# Mutating a nanobody against a DUF6894 domain-containing protein from Rhizobiaceae

Target sequence: MPHFYFNLVDHEGFSGGEEAYAFPDVATALVEAEIVLAEMALDGLPQGPLGRLEVEVLDEARVCVGKVSLELRRQIFP

Starting nanobody, numbered sequentially rather than by an antibody scheme: QVQLQESGGGLVQAGGSLRLSCAASGSISDLRSVGWYRQAPGKQRELVAHSYSHIFLLYADSVKGRFTISRDNAKNTVYLQMNSLKPEDTAVYYCNALIVLDSGDLEEYWGQGTQVTVSS

The predicted pose of the binder on its target:
């Protein structure tokens, strides 16, 4: 069963994603990355000005095989 | 009814260690995400360490190498081992969890907080 790493992109001040996890395929790993993003958003991430979270899914050679992003946009109308 | 109860806070000298515990009680099917936040007086609450979806451990860079989050799923308990404590770590520490209830509902819970004070 292949292993994947999960890397949080452009989120200064935090570190993570050093462990690999087994999934049947890239599509399954991407679904799990989507769940991680949703859980981070419930915690109030991102807390920076960009309003975007992005997780890269990497294979065992640390090559990016997929990405998932979540962006919150807010607009106040007069 | 789910409750999160923190323990292990207190007063410690700089360079010392503390271990925080957060025990979740109630009709819990799965402890999906668990972590620790802290808030110092006059500051916003900030993430310290979190375990997302059992697979992703995230640490604030200010605590990496000094703090370790862990969990004991059999006891529905999460821990924060805090080593090499600094006065800057002084804050109220809150446990946060995203929990799947026995009903199947997914709900977020916060503990009431435990004070950590690091004297120089």
């Amino acid at each position: 069963m292949p292993h994947f790493y999960f890397n949080l992109v452009d989120h200064e001040g935090f570190s993570g994603g050093e462990e690999a996890y087994a999934f049947p395929d890239v599509a399954t790993a991407l679904v799990e990355a989507e769940i991680v993003l949703a859980e981070m958003a419930l915690d109030g991430l991102p807390q920076g000005p960009l309003g975007r979270l992005e997780v890269e899914v990497l294979d065992e050679a640390r090559v990016c095989v997929g990405k998932v992003s979540l962006e919150l946009r807010r607009q106040i109308f007069p | 009814q789910v409750q999160l109860q923190e323990s292990g806070g207190g007063l410690v000298q700089a360079g010392g260690s503390l271990r925080l515990s957060c025990a979740a009680s109630g009709s819990i099917s799965d402890l999906r995400s668990v972590g620790w936040y802290r808030q110092a007086p006059g500051k916003q609450r900030e993430l310290v360490a979190h375990s997302y979806s059992h697979i992703f451990l995230l640490y604030a860079d200010s605590v990496k190498g000094r703090f370790t989050i862990s969990r004991d799923n059999a006891k529905n308990t999460v821990y924060l081992q805090m080593n090499s404590l600094k006065p800057e770590d002084t804050a109220v520490y809150y446990c946060n969890a995203l929990i799947v209830l026995d009903s199947g509902d997914l709900e977020e819970y916060w503990g009431q907080g435990t004070q950590v004070t690091v004297s120089s």

All structures and binding effects here are computed predictions, not experimental measurements.

## Ser53His and Ile55Tyr

Q: In the binder's CDR2, Ser53 hydrogen-bonds to target Glu32 and Glu39, while Ile55 packs against target Phe6, Tyr21, Glu32 and Val36. Predict the consequence of Ser53His with Ile55Tyr for target engagement.

A: Probably weaker engagement, so the starting design stays. The variant has no reliable modelled pose, leaving no contacts to explain the loss or assign it to either mutation.

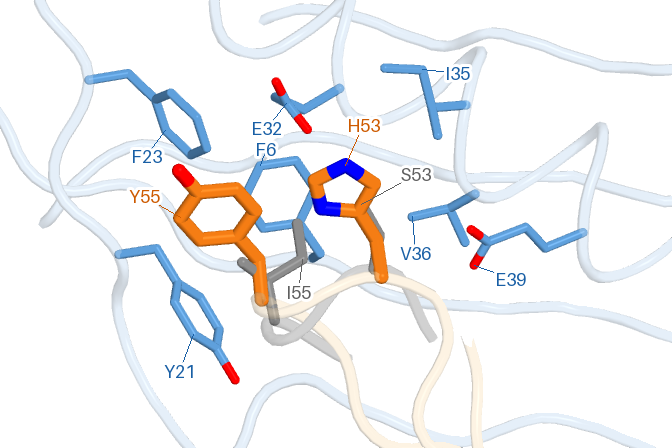
Ile55Tyr and Ser53His near target Phe6, Tyr21, Glu32 and Glu39, with old side chains gray, new ones orange and target residues blue. Here and below, any dashes link polar atoms that lie close in one sampled model; the text counts only contacts that most of the models share.

## Tyr52Arg

Q: Binder Tyr52, in CDR2, lies against target Val36, Glu39, Met40 and Asp43 and hydrogen-bonds to Asp43. How would Tyr52Arg change the predicted interaction?

A: It would weaken it, and the mutation is dropped. No dependable pose emerges. Arginine could pair with the acidic residues, but this helical surface probably needs tyrosine's broad ring and hydroxyl.

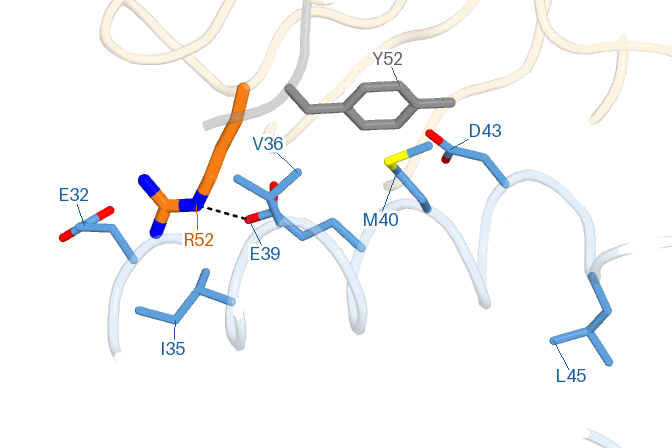
Tyr52Arg beside target Val36, Glu39, Met40 and Asp43.

## His50Phe, Tyr52Leu, Leu57Val and Tyr59Phe

Q: In CDR2, His50 and Tyr52 hydrogen-bond to target Asp43, Leu57 grazes target residues 15–17, and Tyr59 pairs backbones with target Ser15. I need a binder at least as good as the best design so far. Does the His50Phe, Tyr52Leu, Leu57Val, Tyr59Phe variant clear that bar?

A: No, it is predicted to fall short and is set aside. Its placement is uncertain. Removing two hydrogen-bond partners of target Asp43 is a plausible cause, though no mutation is isolated.

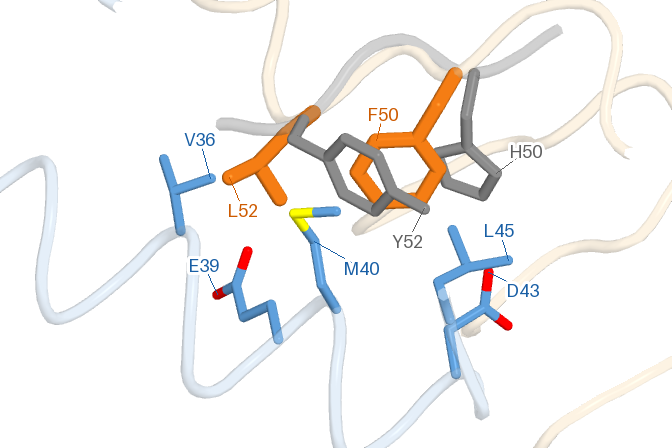
Tyr52Leu and His50Phe near target Glu39, Met40 and Asp43.

## Tyr59Gln

Q: Binder Tyr59 meets target Ser15 backbone to backbone. Would Tyr59Gln likely compromise the binder's hold?

A: Unlikely; the predicted hold stays about the same, and Tyr59 is retained. Gln59 keeps the hydrogen bond, and binder Leu58 gains packing on target Leu8. A backbone bond presumably asks little of the side chain.

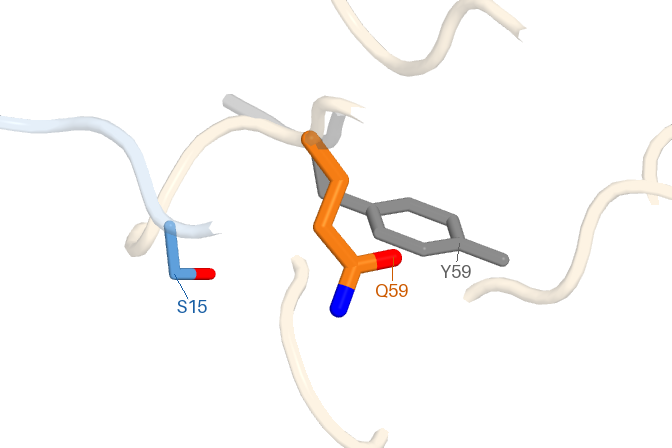
Tyr59Gln next to target Ser15.

## Ser53His and Glu107Gly

Q: Binder Ser53 hydrogen-bonds to target Glu32 and, through backbone, Glu39. Glu107, in CDR3, has no lasting target contact. Predict the consequence of Ser53His with Glu107Gly.

A: Probably stronger engagement, making this the best design so far. His53 hydrogen-bonds to both target glutamates and packs against them, Ile35 and Val36. Fuller coverage of the helix may help, but so may losing a negative charge when binding an acidic target; the two effects are not separated.

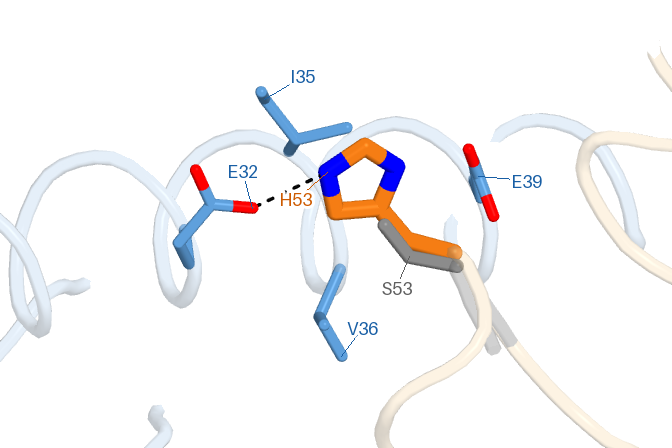
Ser53His beside target Glu32, Ile35, Val36 and Glu39.

## Ile55Val and Leu58His

Q: Binder Ile55 nestles among target Phe6, Tyr21, Phe23, Glu32 and Val36, and nearby Leu58 rests on target Phe14. How would Ile55Val with Leu58His change the predicted interaction?

A: It would weaken it greatly, so both are discarded. The binder no longer settles into a clear pose. Polar histidine may be a poor substitute against target Phe14, although Ile55 is shortened at the same time.

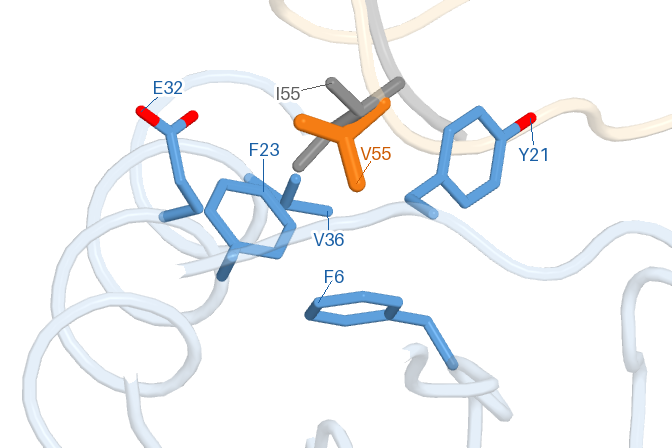
Ile55Val among target Phe6, Tyr21, Phe23, Glu32 and Val36.

## His53Ser, Ile55Val and Phe56Leu

Q: Binder His53 covers the target helix, Ile55 sits among target aromatics, and Phe56 touches target Phe6, Leu8, Gly16, Gly17, Val36 and Met40. Is the His53Ser, Ile55Val, Phe56Leu variant at least as good as the best design so far?

A: Yes, it is predicted to roughly match it, though it is not adopted. Ser53 still hydrogen-bonds to target Glu32, Val55 keeps the aromatic contacts, and Leu56 reaches only target Val36 and Met40. Binder Ser33 gains packing on target Glu39. Smaller side chains appear tolerable here, which casts suspicion on Leu58His in the previous variant.

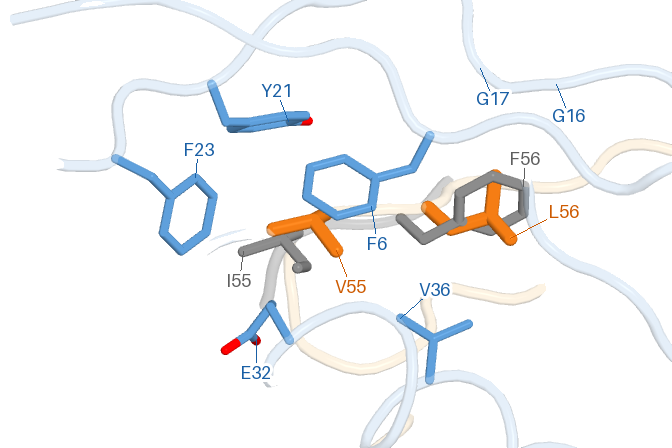
Phe56Leu and Ile55Val near target Phe6, Tyr21, Phe23 and Val36.

## Ser33Tyr and Tyr52Asp

Q: Ser33, in CDR1, only brushes target Glu39, while binder Tyr52 packs on target Glu39, Met40 and Asp43. Would Ser33Tyr with Tyr52Asp likely compromise the hold?

A: Yes, the predicted hold suffers severely, and neither is kept. No convincing pose remains. Aspartate removes the ring and probably puts negative charge between two target acids, though the bulk of Tyr33 could also contribute.

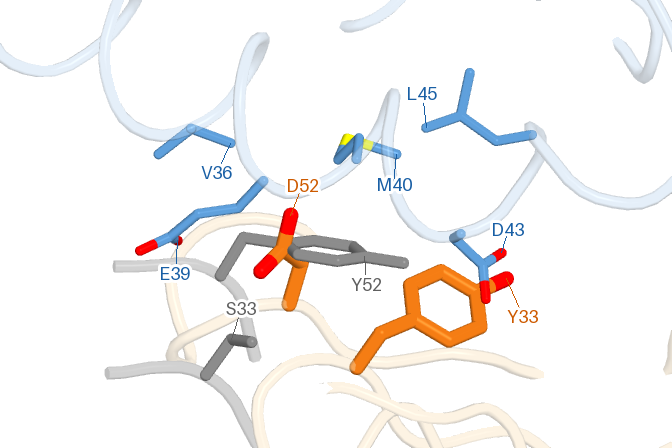
Tyr52Asp and Ser33Tyr near target Glu39, Met40 and Asp43.

## Tyr52Val, His54Val, Leu57Gln and Tyr59Ser

Q: In CDR2, Tyr52 hydrogen-bonds to target Asp43, His54 and Leu57 skim target Tyr21 and its surroundings, and Tyr59 bonds to the backbone of target Ser15. Predict the consequence of Tyr52Val, His54Val, Leu57Gln and Tyr59Ser together.

A: Probably much weaker engagement, so none is carried forward. The binder cannot be placed reliably. Losing Tyr52 is the likeliest cause, since the other side chains contribute little direct contact.

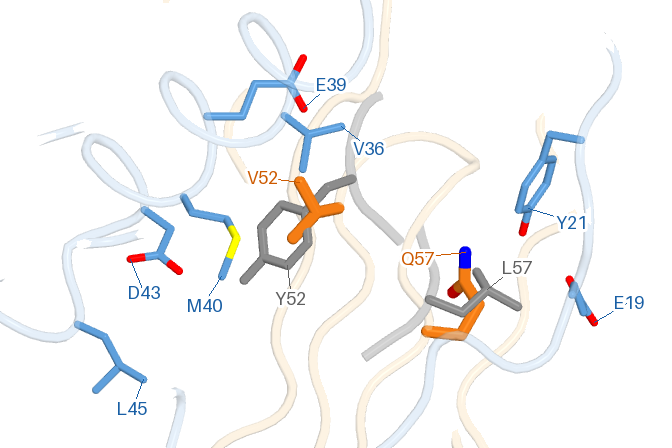
Tyr52Val and Leu57Gln with target Glu19, Tyr21, Met40 and Asp43.

## His53Ala

Q: Binder His53 touches target Glu32, Ile35, Val36 and Glu39. How would His53Ala change the predicted interaction?

A: It likely wouldn't change it, and His53 stays. Ala53 loses the side-chain hydrogen bonds but still packs on target Ile35 and Val36 and keeps the backbone bond to Glu39. Binder Tyr37 gains packing on target Asp43, while Ile55 loses target Phe23. Histidine thus seems dispensable, and may not explain the earlier gain.

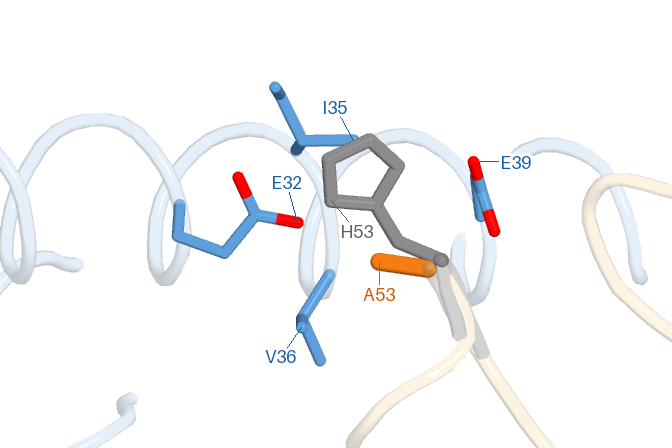
His53Ala beside target Glu32, Ile35, Val36 and Glu39.

## Asn96Asp

Q: Asn96, in CDR3, makes only glancing contact with target Asp43. I need a binder at least as good as the best design so far. Does Asn96Asp clear that bar?

A: Yes, it is predicted to surpass it and is carried forward. Asp96 sits near the like-charged target Asp43, which would normally repel it, so this contact does not explain the gain. The benefit may be indirect: in the binder's framework, Tyr37 gains packing on target Asp43 and Lys64 a hydrogen bond to target Ser15.

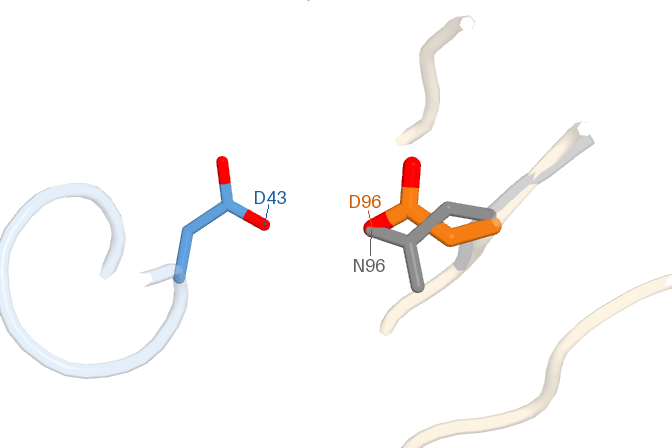
Asn96Asp near target Asp43.

## Ile55Tyr, Leu57Ile, Tyr59Leu and Asp105Val

Q: Binder Ile55 packs among the target's aromatics, Leu57 skims target residues 15–17, Tyr59 pairs with target Ser15, and CDR3's Asp105 has no persistent contact. Would Ile55Tyr, Leu57Ile, Tyr59Leu and Asp105Val likely compromise the hold?

A: Unlikely; the predicted hold tightens, and all four are kept. Tyr55 packs on target Phe6 and Tyr21 and hydrogen-bonds to Glu32, but gives up Phe23 and Val36. Ile57 remains peripheral, Leu59 keeps the backbone bond, and Val105 stays clear of the target.

Tyrosine may suit this mixed aromatic and acidic patch, but no mutation can take sole credit. His53 with Tyr55 fared worse in the starting design, so the surrounding sequence apparently matters.

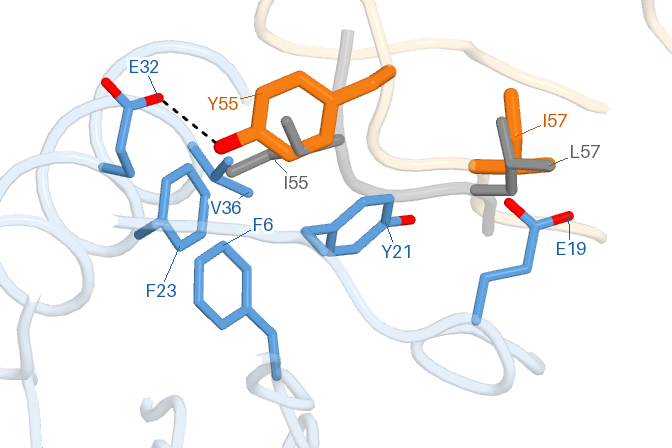
Ile55Tyr and Leu57Ile near target Phe6, Glu19, Tyr21 and Glu32.

## Val34Ala

Q: Val34, in CDR1, has no regular contact with the target. Predict the consequence of Val34Ala.

A: Probably no change in engagement, and Val34 remains. Ala34 is likewise out of contact, so the trimming presumably leaves the interface undisturbed.

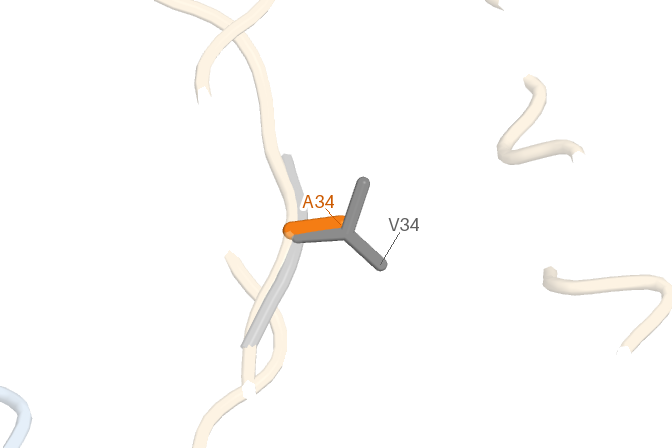
Val34Ala, with no target residue close enough to draw.

## Arg32Tyr, Tyr52Gly, His53Leu and Leu98His

Q: Binder Arg32 (CDR1) forms a salt bridge with target Glu39, which binder Tyr52, His53 and Leu98 (CDR3) also touch. Leu98 additionally packs on target Leu42. How would Arg32Tyr, Tyr52Gly, His53Leu and Leu98His change the predicted interaction?

A: They would weaken it sharply and are all dropped. No trustworthy pose is found. The variant removes both the salt bridge and the Tyr52 ring, probably stripping away much of the grip on the helix.

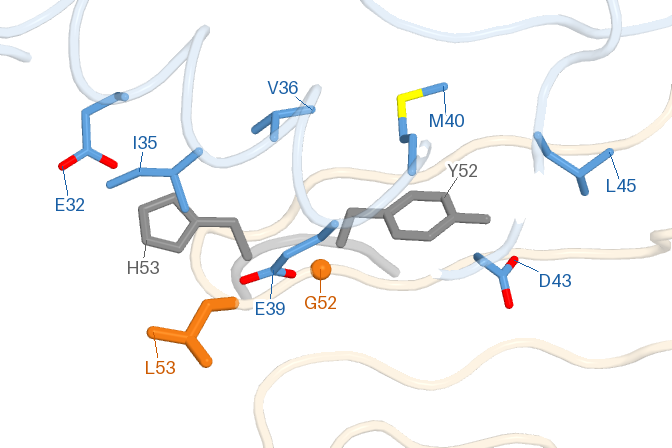
His53Leu and Tyr52Gly, laid onto the earlier design's pose, near target Val36, Glu39, Met40 and Asp43.

## Arg32Lys, Asp102Thr and Glu108Val

Q: Binder Arg32 pairs with target Glu39. In CDR3, Asp102 has no stable contact and Glu108 lies near target Asp43. Is the Arg32Lys, Asp102Thr, Glu108Val variant at least as good as the best design so far?

A: Yes, it is predicted to be better and takes its place. Lys32 preserves the salt bridge, Thr102 stays out of contact, Val108 grazes target Leu42, and binder Tyr52 gains packing on target Leu45. Relief of repulsion between Glu108 and target Asp43 is a plausible reason, though untested alone.

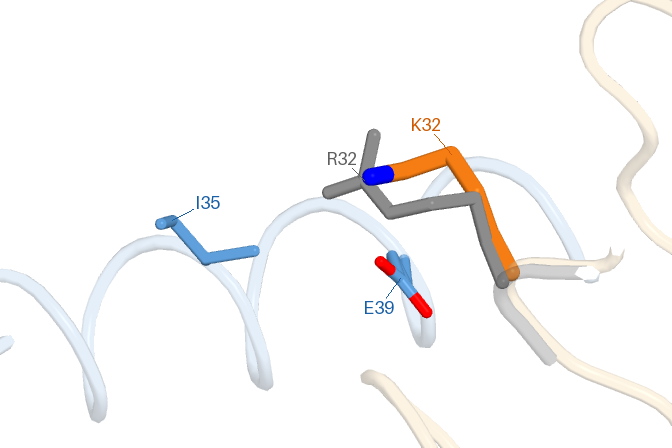
Arg32Lys beside target Ile35 and Glu39.

## Tyr52Leu, Leu58Val and Leu59Gln

Q: Binder Tyr52 spans target Glu39, Met40, Asp43 and Leu45, Leu58 rests on target Phe14, and Leu59 pairs with target Ser15. Would Tyr52Leu, Leu58Val and Leu59Gln likely compromise the hold?

A: Yes, the predicted loss is large, and the variant is rejected. Its pose is unresolved. Gln59 was tolerated earlier, so the likelier causes are losing Tyr52's ring and hydroxyl or shortening Leu58.

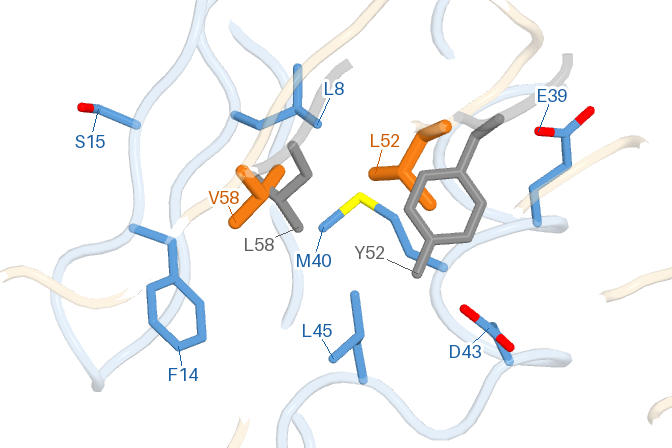
Tyr52Leu and Leu58Val near target Phe14, Met40, Asp43 and Leu45.

## What this target wants from a binder

The best design overall carries Arg32Lys, Ser53His, Ile55Tyr, Leu57Ile, Tyr59Leu, Asn96Asp, Asp102Thr, Asp105Val, Glu107Gly and Glu108Val. It is predicted to bind far better than the start, with moderate confidence in the modelled interface.

Final sequence: QVQLQESGGGLVQAGGSLRLSCAASGSISDLKSVGWYRQAPGKQRELVAHSYHHYFILLADSVKGRFTISRDNAKNTVYLQMNSLKPEDTAVYYCDALIVLTSGVLGVYWGQGTQVTVSS

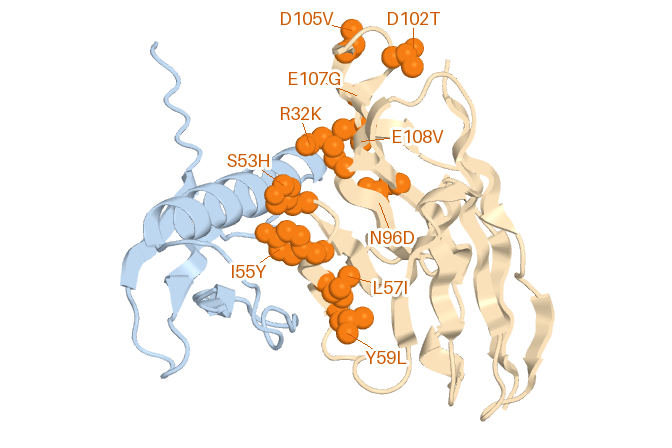
The final complex, with the target pale blue, the binder pale orange and side chains that differ from the start as orange spheres.

On the target's acidic helix, the predictions favor keeping binder Tyr52: every variant replacing it fares worse, although only Tyr52Arg tests it alone. Around it, the modelled interface uses binder Tyr37 and His50 against target Asp43, lysine or arginine at 32 against target Glu39, and Leu98 against target Leu42. Binder position 53 accepts histidine, serine or alanine.

Near target Phe6, the predictions favor hydrophobic or aromatic side chains at binder positions 55 and 56, with some latitude in size. Along the target's loop, binder Leu47 and Leu58 cover Phe14, Asp61 bonds to Gly13 and Ser15, and Lys64 pairs with Glu18. Position 59 works through its backbone and tolerates varied side chains.

The predictions argue against replacing Tyr52 and, less certainly, Leu58. Removing acidic residues from CDR3 accompanies several gains, but Asn96Asp also helps, so the predictions favor judging charge one position at a time.